Biochemist: The target is the tail assembly chaperone from Salinicoccus roseus.

Target sequence: MTENKQNNVNQNNVVDLEFDDAYQDIGVRGEIFRLDLSDLALKKLSVRFRDTGIRLQELDTELNPDTATEEDIERIMDAIQSEMRQAIDKTFGEGEYDRLYKLAGGSTSNILKFINTVTNIIDDRREKQQKEAQQSKAQQHLKQKRRNAPKKTAGTKQ

Starting minibinder sequence: MSKEEKEKKKAELYVQYAYAGKEGLADIYAYVIKMRASGGKYSKEQKKELKDLLKEFVEKRKEYEKELEKIKKS

The predicted pose of the binder on its target:
């Protein structure tokens, strides 16, 4: 593939670009969960997991050792599991929470670990995009400042 | 700090708090699952044990809330 032709294309006009994948695969006991990280999906994921985190936080503040019954604790735990199911199924597809739960051996702790992993992947990708945008803006600002600074400085000294 | 940066840090903090290993929400989940597998009725001793787990969780929540206030003020 290489080339095919090092000399048949104007080498001065060709840049060989490598693209990052717009997804991240997560392996769980040999099975794959694919997280779509395209720009539109990443924005939706960030909102979805932020909203899930807020709802989970609201639910866990209802846990009060002085007043909660065992029934209250079980109800709140069930509501938390429902939020996790909705987040997973909306992200990976209908039925994917159940597939994950089976792979997790029926352990909710392993589901929480998976959600933490997804959250970290989302955050790392958004942070990378933010840093690249800041670098691009800084370069554009420096170019504009050099083009304008000599005239602006000379005019001010007058 | 920007609003977006604050929301990101809040979410990270909550996830860390909720998954803080052996002491937290995961312990309460494991206990509820165990009790359901055992028929769902709680003895007096089991009710106390669940409440003790909840007290430990709430103490960690207080630590999380202190860190959350630092983020809100930054």
């Amino acid at each position: 593939m290489t080339e095919n032709k090092q000399n048949n294309v104007n080498q001065n006009n060709v840049v060989d670009l490598e693209f990052d994948d717009a997804y991240q695969d997560i392996g769980v006991r040999g099975e794959i969960f694919r997280l779509d990280l395209s720009d539109l999906a990443l924005k939706k994921l960030s909102v979805r997991f932020r909203d899930t985190g807020i709802r989970l936080q609201e639910l866990d503040t209802e846990l009060n050792p002085d007043t909660a019954t065992e029934e209250d604790i079980e109800r709140i735990m069930d509501a938390i599991q429902s939020e996790m199911r909705q987040a997973i199924d909306k992200t990976f597809g209908e039925g994917e929470y159940d597939r994950l739960y089976k792979l997790a051996g029926g352990s909710t702790s392993n589901i929480l670990k998976f959600i933490n992993t997804v959250t970290n992947i989302i955050d790392d990708r958004r942070e990378k995009q933010q840093k690249e945008a800041q670098q691009s803006k800084a370069q554009q600002h420096l170019k504009q400042k050099r083009r304008n600074a000599p005239k602006k400085t000379a005019g001010t000294k007058q | 700090m920007s609003k977006e940066e604050k929301e990101k840090k809040k979410a990270e903090l909550y996830v860390q708090y909720a998954y803080a290993g052996k002491e937290g929400l995961a312990d309460i989940y494991a206990y509820v699952i165990k009790m359901r597998a055992s028929g769902g009725k709680y003895s007096k001793e089991q009710k106390k044990e669940l409440k003790d787990l909840l007290k430990e969780f709430v103490e960690k929540r207080k630590e999380y809330e202190k860190e959350l206030e630092k983020i809100k003020k930054s």

Structural biologist: Every structure and binding effect we discuss is computed, and none is measured.

Biochemist: Is binding enhanced by histidine in place of the binder's Glu12, together with asparagine in place of Val15?

Structural biologist: No, predicted binding is diminished. In the starting design's first helix, Glu12 sits near the like-charged target Asp123, while Val15 grazes target Asn116 and Thr119. The variant cannot be placed reliably, and neither substitution can be blamed alone.

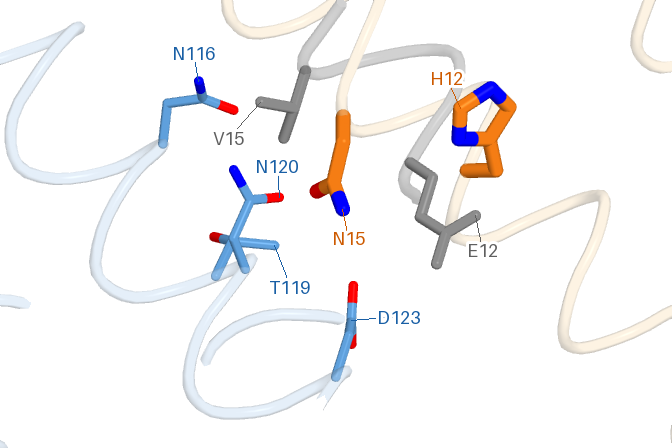
Histidine and asparagine in place of Glu12 and Val15, overlaid on the earlier pose, with old side chains gray, new ones orange, and target residues including Asn116, Thr119 and Asp123 blue. Only one of the repeated predictions is pictured each time, with dashes for its possible hydrogen bonds; the text counts only contacts that most of the models share.

Biochemist: Which direction does affinity move with tryptophan in place of Leu54?

Structural biologist: Sharply downward, in the prediction. Leu54, on the binder's third helix, nestles against target Leu63, Pro65 and Ile73. With tryptophan no dependable pose emerges, suggesting that its double ring is too bulky for this hydrophobic patch.

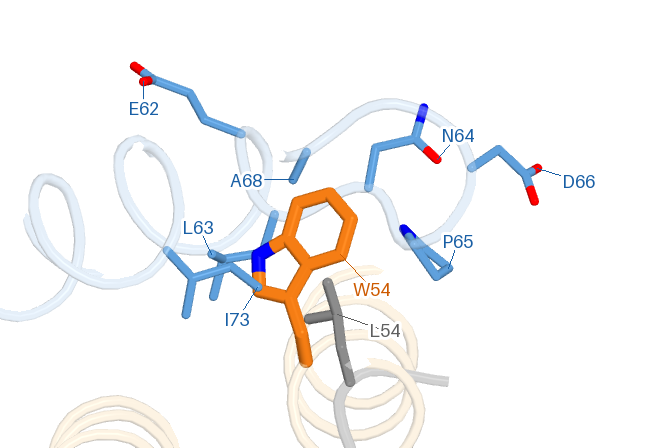
Tryptophan in place of Leu54, overlaid on the earlier pose beside target Leu63, Pro65 and Ile73.

Biochemist: Is asparagine in place of Leu50 something I'd regret ordering?

Structural biologist: Probably; predicted binding gets much worse. Leu50 lies a turn earlier on that helix, against target Ile73. The variant's placement is uncertain, but a polar amide is presumably a poor partner for isoleucine.

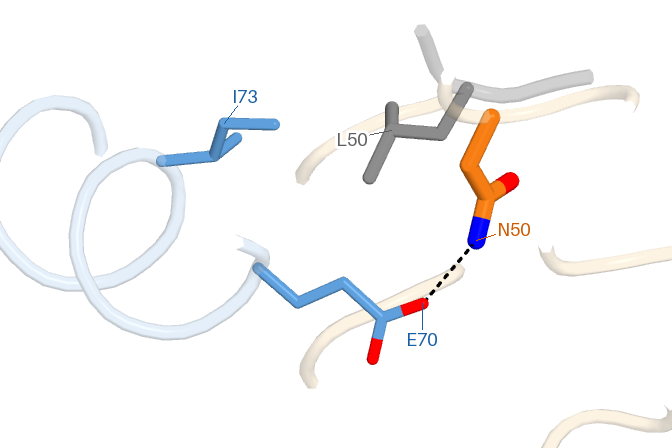
Asparagine in place of Leu50, with target Glu70 and Ile73.

Biochemist: Could glycine in place of Ala26 give the binder a tighter hold?

Structural biologist: Yes, a tighter hold is predicted, and this becomes the incumbent, the design we build on. Ala26, on the second helix, brushes target Ser109 and Leu112; glycine brushes only Ser109. Losing the methyl may let the helix settle closer, though these faint contacts don't establish why it helps.

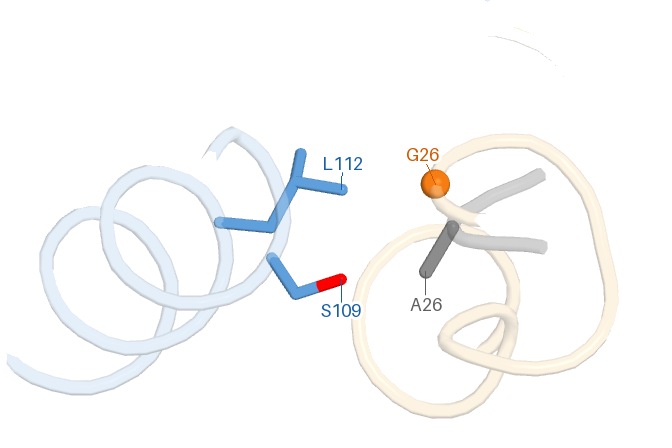
Glycine in place of Ala26, with target Ser109 and Leu112.

Biochemist: Is binding enhanced by phenylalanine in place of Arg36?

Structural biologist: No, it is predicted to be greatly diminished. From the second helix, Arg36 forms salt bridges with target Glu74 and Asp78. An uncharged ring cannot supply those, which may be why the variant finds no convincing position.

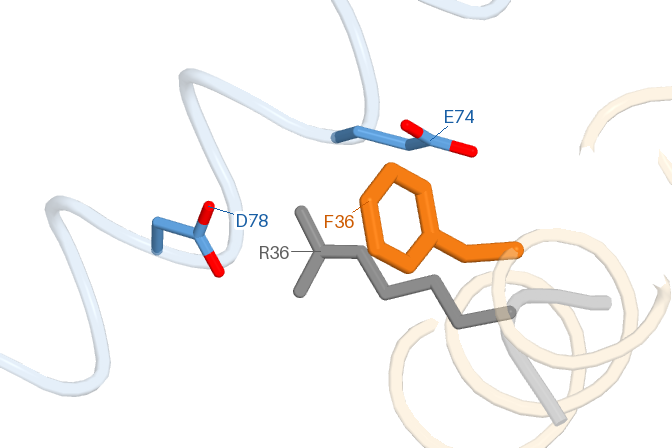
Phenylalanine in place of Arg36, overlaid on the earlier pose beside target Glu74 and Asp78.

Biochemist: Which way does affinity go with methionine in place of Ile28?

Structural biologist: Computed affinity falls steeply. Ile28, also on the second helix, rests against target Met77, whereas the variant has no trustworthy pose. Both side chains are hydrophobic, so isoleucine's compact, branched shape may be what matters.

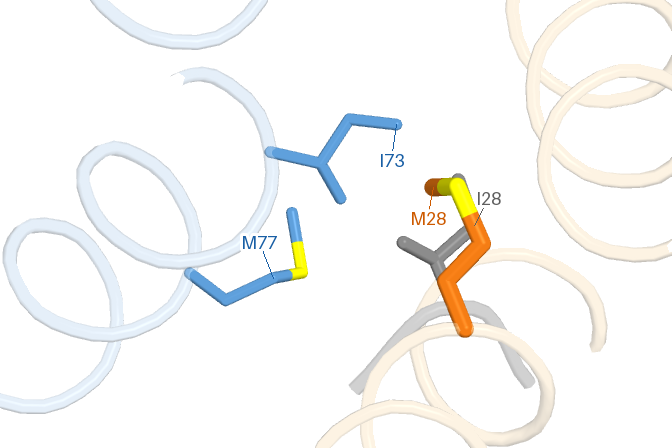
Methionine in place of Ile28, with target Ile73 and Met77.

Biochemist: Would I regret ordering alanine in place of Val32?

Structural biologist: Probably; expected binding is far worse. Val32, a turn further along, leans on target Glu74, whose carbon stem offers a packing surface despite its charged tip. Alanine may be too short to reach it, although the variant's contacts are unresolved.

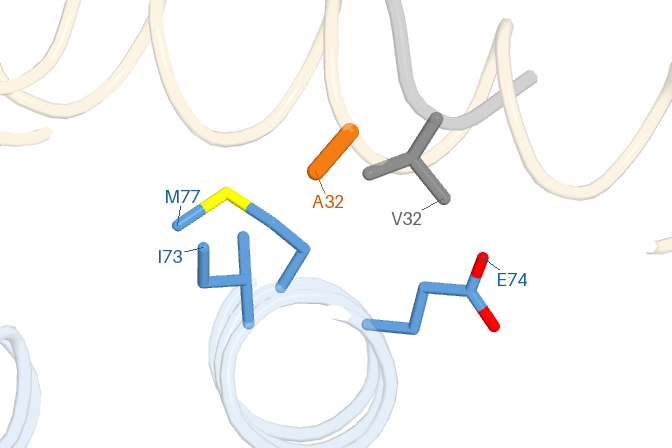
Alanine in place of Val32, overlaid on the earlier pose beside target Ile73, Glu74 and Met77.

Biochemist: Could lysine in place of Arg36 tighten the hold?

Structural biologist: No, the modelled hold is much looser, with no reliable pose. Lysine keeps the positive charge, so charge alone seems insufficient. Arginine's broad guanidinium group probably spans target Glu74 and Asp78 better than a single amine can.

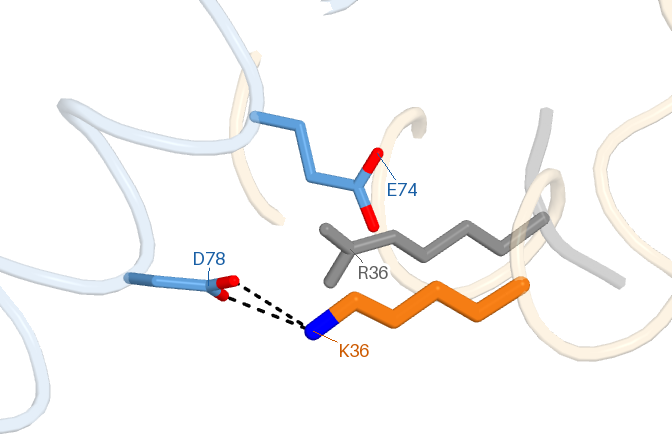
Lysine in place of Arg36, with target Glu74 and Asp78.

Biochemist: Is binding enhanced by glycine in place of Ala18 plus arginine in place of Gly26?

Structural biologist: No, predicted binding is greatly diminished, and the pose is uncertain. Ala18, on the first helix, has no lasting target contact, and Gly26 only skims target Ser109. Glycine could weaken the first helix, or arginine could crowd the interface; this design cannot separate the two.

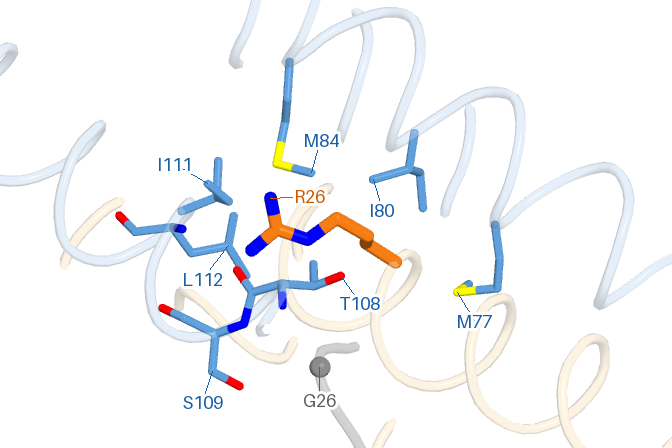
Arginine in place of Gly26, overlaid on the earlier pose near target Thr108, Ser109 and Leu112.

Biochemist: Which direction does affinity move with leucine in place of Lys8?

Structural biologist: Upward, by prediction, so Leu8 joins Gly26 in the incumbent. Going into this design, the first-helix lysine makes only glancing contact with target Asp123; leucine instead grazes target Arg126, and binder Glu12 gains packing against target Asp123. Removing a positive charge near that arginine may help, but the contacts are thin evidence.

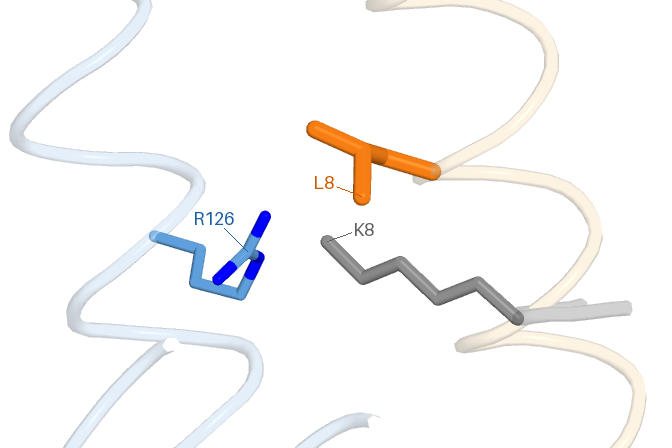
Leucine in place of Lys8 near target Arg126, with the old binder overlaid on the new pose.

Biochemist: Would I regret ordering arginine in place of Tyr19 with threonine in place of Leu54?

Structural biologist: Probably; modelled binding gets worse. Tyr19, on the first helix, hydrogen-bonds to the backbone of target Gly53 and lies against target Leu56 and Ile115, while arginine makes no persistent contact. Thr54 keeps target Leu63 and Pro65 but loses Ile73. The binder also shifts, its Val58 meeting target Leu63 and its Glu12 leaving target Asp123. Lost hydrophobic packing at either substituted position could be responsible.

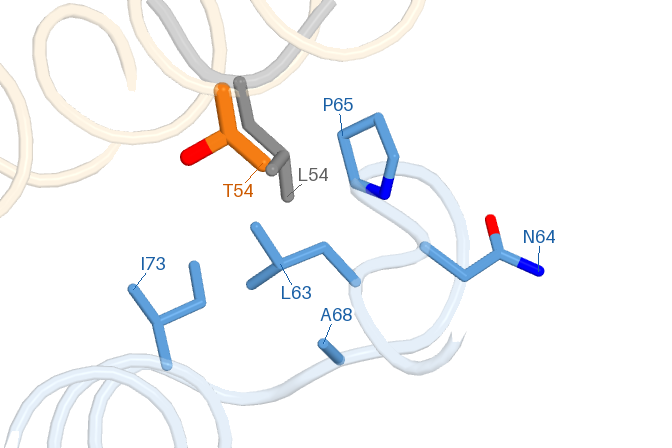
Threonine in place of Leu54, with target Leu63, Pro65 and Ile73.

Biochemist: Could isoleucine in place of Leu54 give a tighter hold?

Structural biologist: No, a looser hold is predicted. Isoleucine touches target Leu63, Pro65 and Ile73, just as leucine does. Elsewhere, binder Tyr14 gains a hydrogen bond to target Asp60, and binder Glu12 loses its packing against target Asp123. These contacts don't clearly explain the decline.

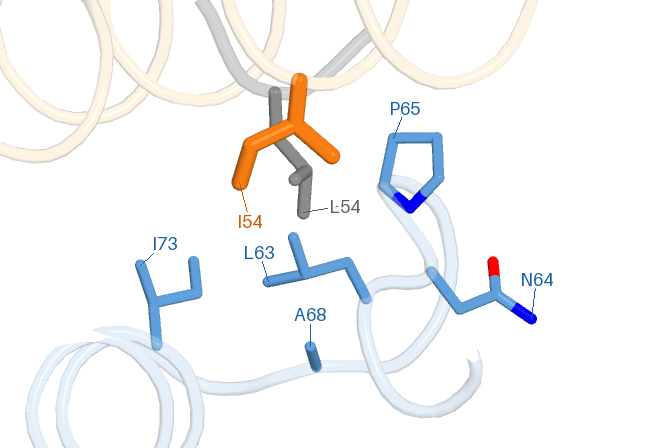
Isoleucine in place of Leu54, with target Leu63, Pro65 and Ile73.

Biochemist: Is binding enhanced by arginine in place of Gln16 together with valine in place of Leu54?

Structural biologist: Yes, predicted binding is enhanced, and both enter the incumbent. On the first helix, Gln16 hardly reaches target Asn120, whereas arginine hydrogen-bonds to it and forms a salt bridge with target Asp123. Val54 retains leucine's partners, though binder Val58 loses target Pro65. The new polar contacts are a plausible cause, but neither substitution appears alone.

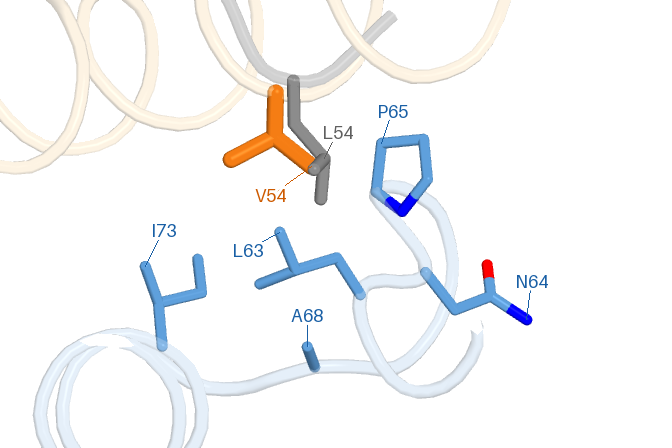
Valine in place of Leu54, with target Leu63, Pro65 and Ile73.

Biochemist: Where does affinity go with phenylalanine in place of Glu12?

Structural biologist: Far downward, as computed. In the incumbent, Glu12 lies against target Asp123 and Arg126, forming a salt bridge with the latter. Phenylalanine yields no credible pose. It removes the like-charge pairing with Asp123, but sacrificing the bridge and adding bulk may cost more.

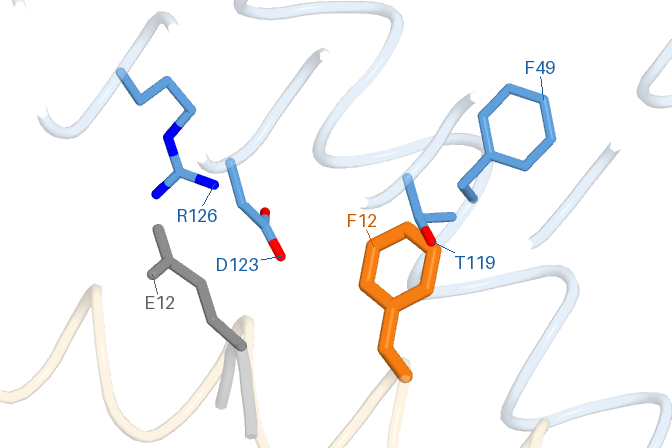
Phenylalanine in place of Glu12, overlaid on the earlier pose near target Asp123 and Arg126.

Biochemist: Is phenylalanine in place of Tyr29 something I'd regret ordering?

Structural biologist: Not really; predicted binding is about the same, and the incumbent keeps tyrosine. This second-helix ring sits against target Met77, Gln81 and Thr108. Phenylalanine preserves those contacts and adds target Ile80 and Met84 without evident benefit, suggesting that the ring matters more than its hydroxyl.

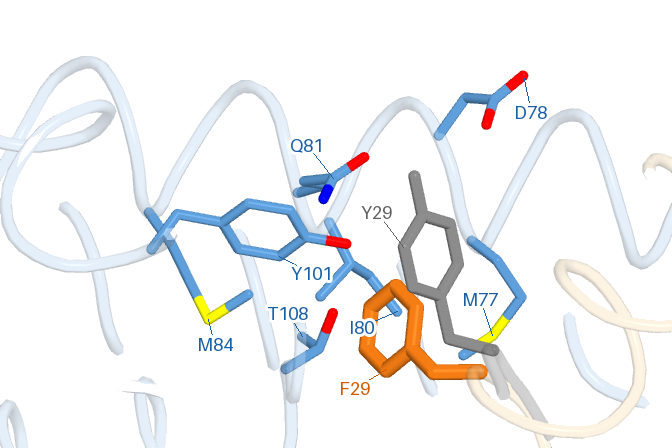
Phenylalanine in place of Tyr29, with target Met77, Ile80, Gln81, Met84 and Thr108.

Biochemist: Could leucine in place of Arg36 strengthen the hold?

Structural biologist: No, the expected hold is far looser, with no well-defined pose. Leucine cannot form arginine's salt bridges to target Glu74 and Asp78. Taken with phenylalanine and lysine, it suggests that this acidic pair wants both arginine's charge and its shape.

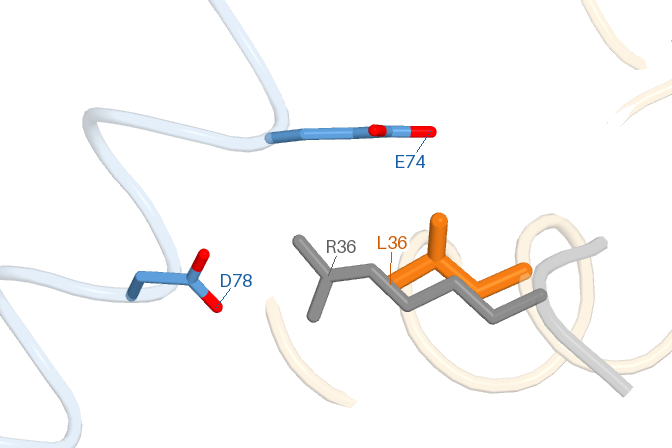
Leucine in place of Arg36, overlaid on the earlier pose beside target Glu74 and Asp78.

Biochemist: Is binding enhanced by glutamate in place of Ile33?

Structural biologist: Yes, enhanced in the prediction, and the incumbent takes it. Ile33, on the second helix, has no consistent target partner. Glutamate hydrogen-bonds to both the backbone and side chain of target Thr108, plausibly adding an anchor where a target helix begins. Binder Leu8 also gains target Lys43, binder Tyr14 gains target Gly53, and binder Tyr29 hydrogen-bonds to target Met77's backbone, while binder Glu12 leaves target Asp123.

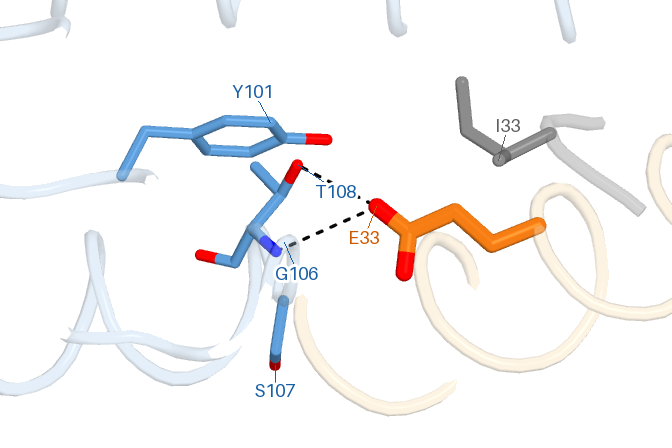
Glutamate in place of Ile33, with target Tyr101, Gly106, Ser107 and Thr108.

Biochemist: Which direction does affinity move with methionine in place of Glu12?

Structural biologist: Downward, as modelled. Methionine trades the salt bridge with target Arg126 for packing against target Thr119 and Ile122. Other first-helix contacts rearrange: Glu7 meets target Arg50, Leu8 moves from target Lys43 to Ser46, and Tyr14 exchanges target Arg50 and Gly53 for Leu56. The new packing apparently doesn't repay what is lost.

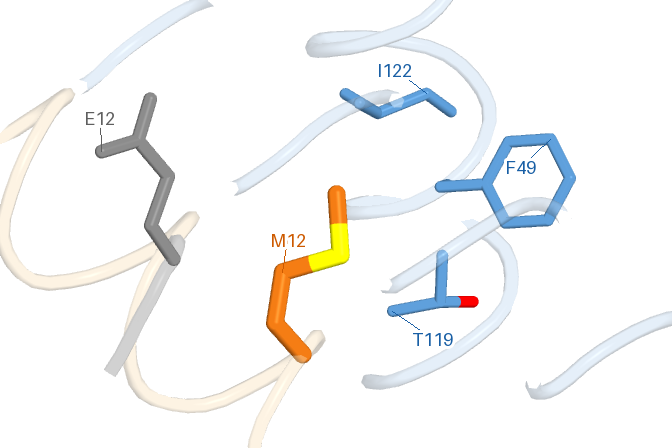
Methionine in place of Glu12 near target Phe49, Thr119 and Ile122, with the old binder overlaid on the new pose.

Biochemist: Which design is best overall?

Structural biologist: The incumbent, with leucine in place of Lys8, arginine in place of Gln16, glycine in place of Ala26, glutamate in place of Ile33 and valine in place of Leu54. Its predicted binding is far better than the starting design's, and its interface is modelled with confidence.

Final sequence: MSKEEKELKKAELYVRYAYAGKEGLGDIYAYVEKMRASGGKYSKEQKKELKDLVKEFVEKRKEYEKELEKIKKS

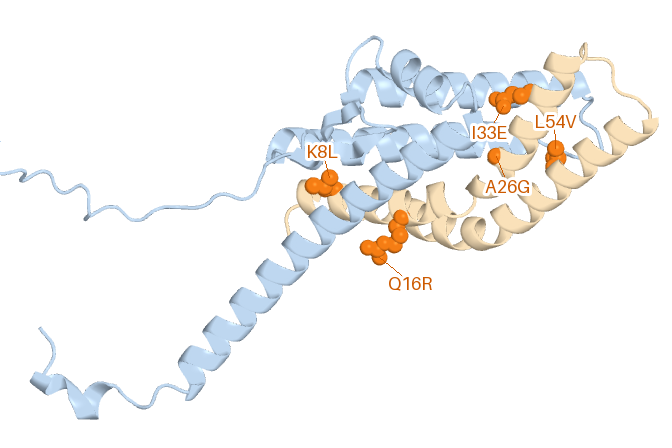
The whole final complex, with the target pale blue, the binder pale orange, and side chains that differ from the start as orange spheres.

Biochemist: So what does this target want from a binder?

Structural biologist: The predictions favor closely fitted hydrophobic packing. On the binder's second helix, that means branched Ile28 against target Met77, Val32 against target Glu74, and an aromatic ring at position 29, with glycine preferred at 26. On the third, Leu50 and a modest aliphatic residue at 54 cover target Ile73, the latter also reaching target Leu63 and Pro65. On the first, Tyr19 combines packing with hydrogen bonds to the target backbone, though its contribution is never isolated.

They also favor specific polar partners: binder Arg36 for target Glu74 and Asp78, binder Glu33 for target Thr108, and binder Glu12 for target Arg126. Leucine is preferred to lysine at binder position 8, and Arg16, bridging to target Asp123, is favored in combination with Val54.

They argue against replacing the binder's Arg36, making position 12 hydrophobic, making 50 polar, shrinking 32 or putting tryptophan at 54. Even conservative substitutions, such as methionine at 28 or isoleucine for leucine at 54, can weaken predicted binding, so shape deserves as much attention as chemical class.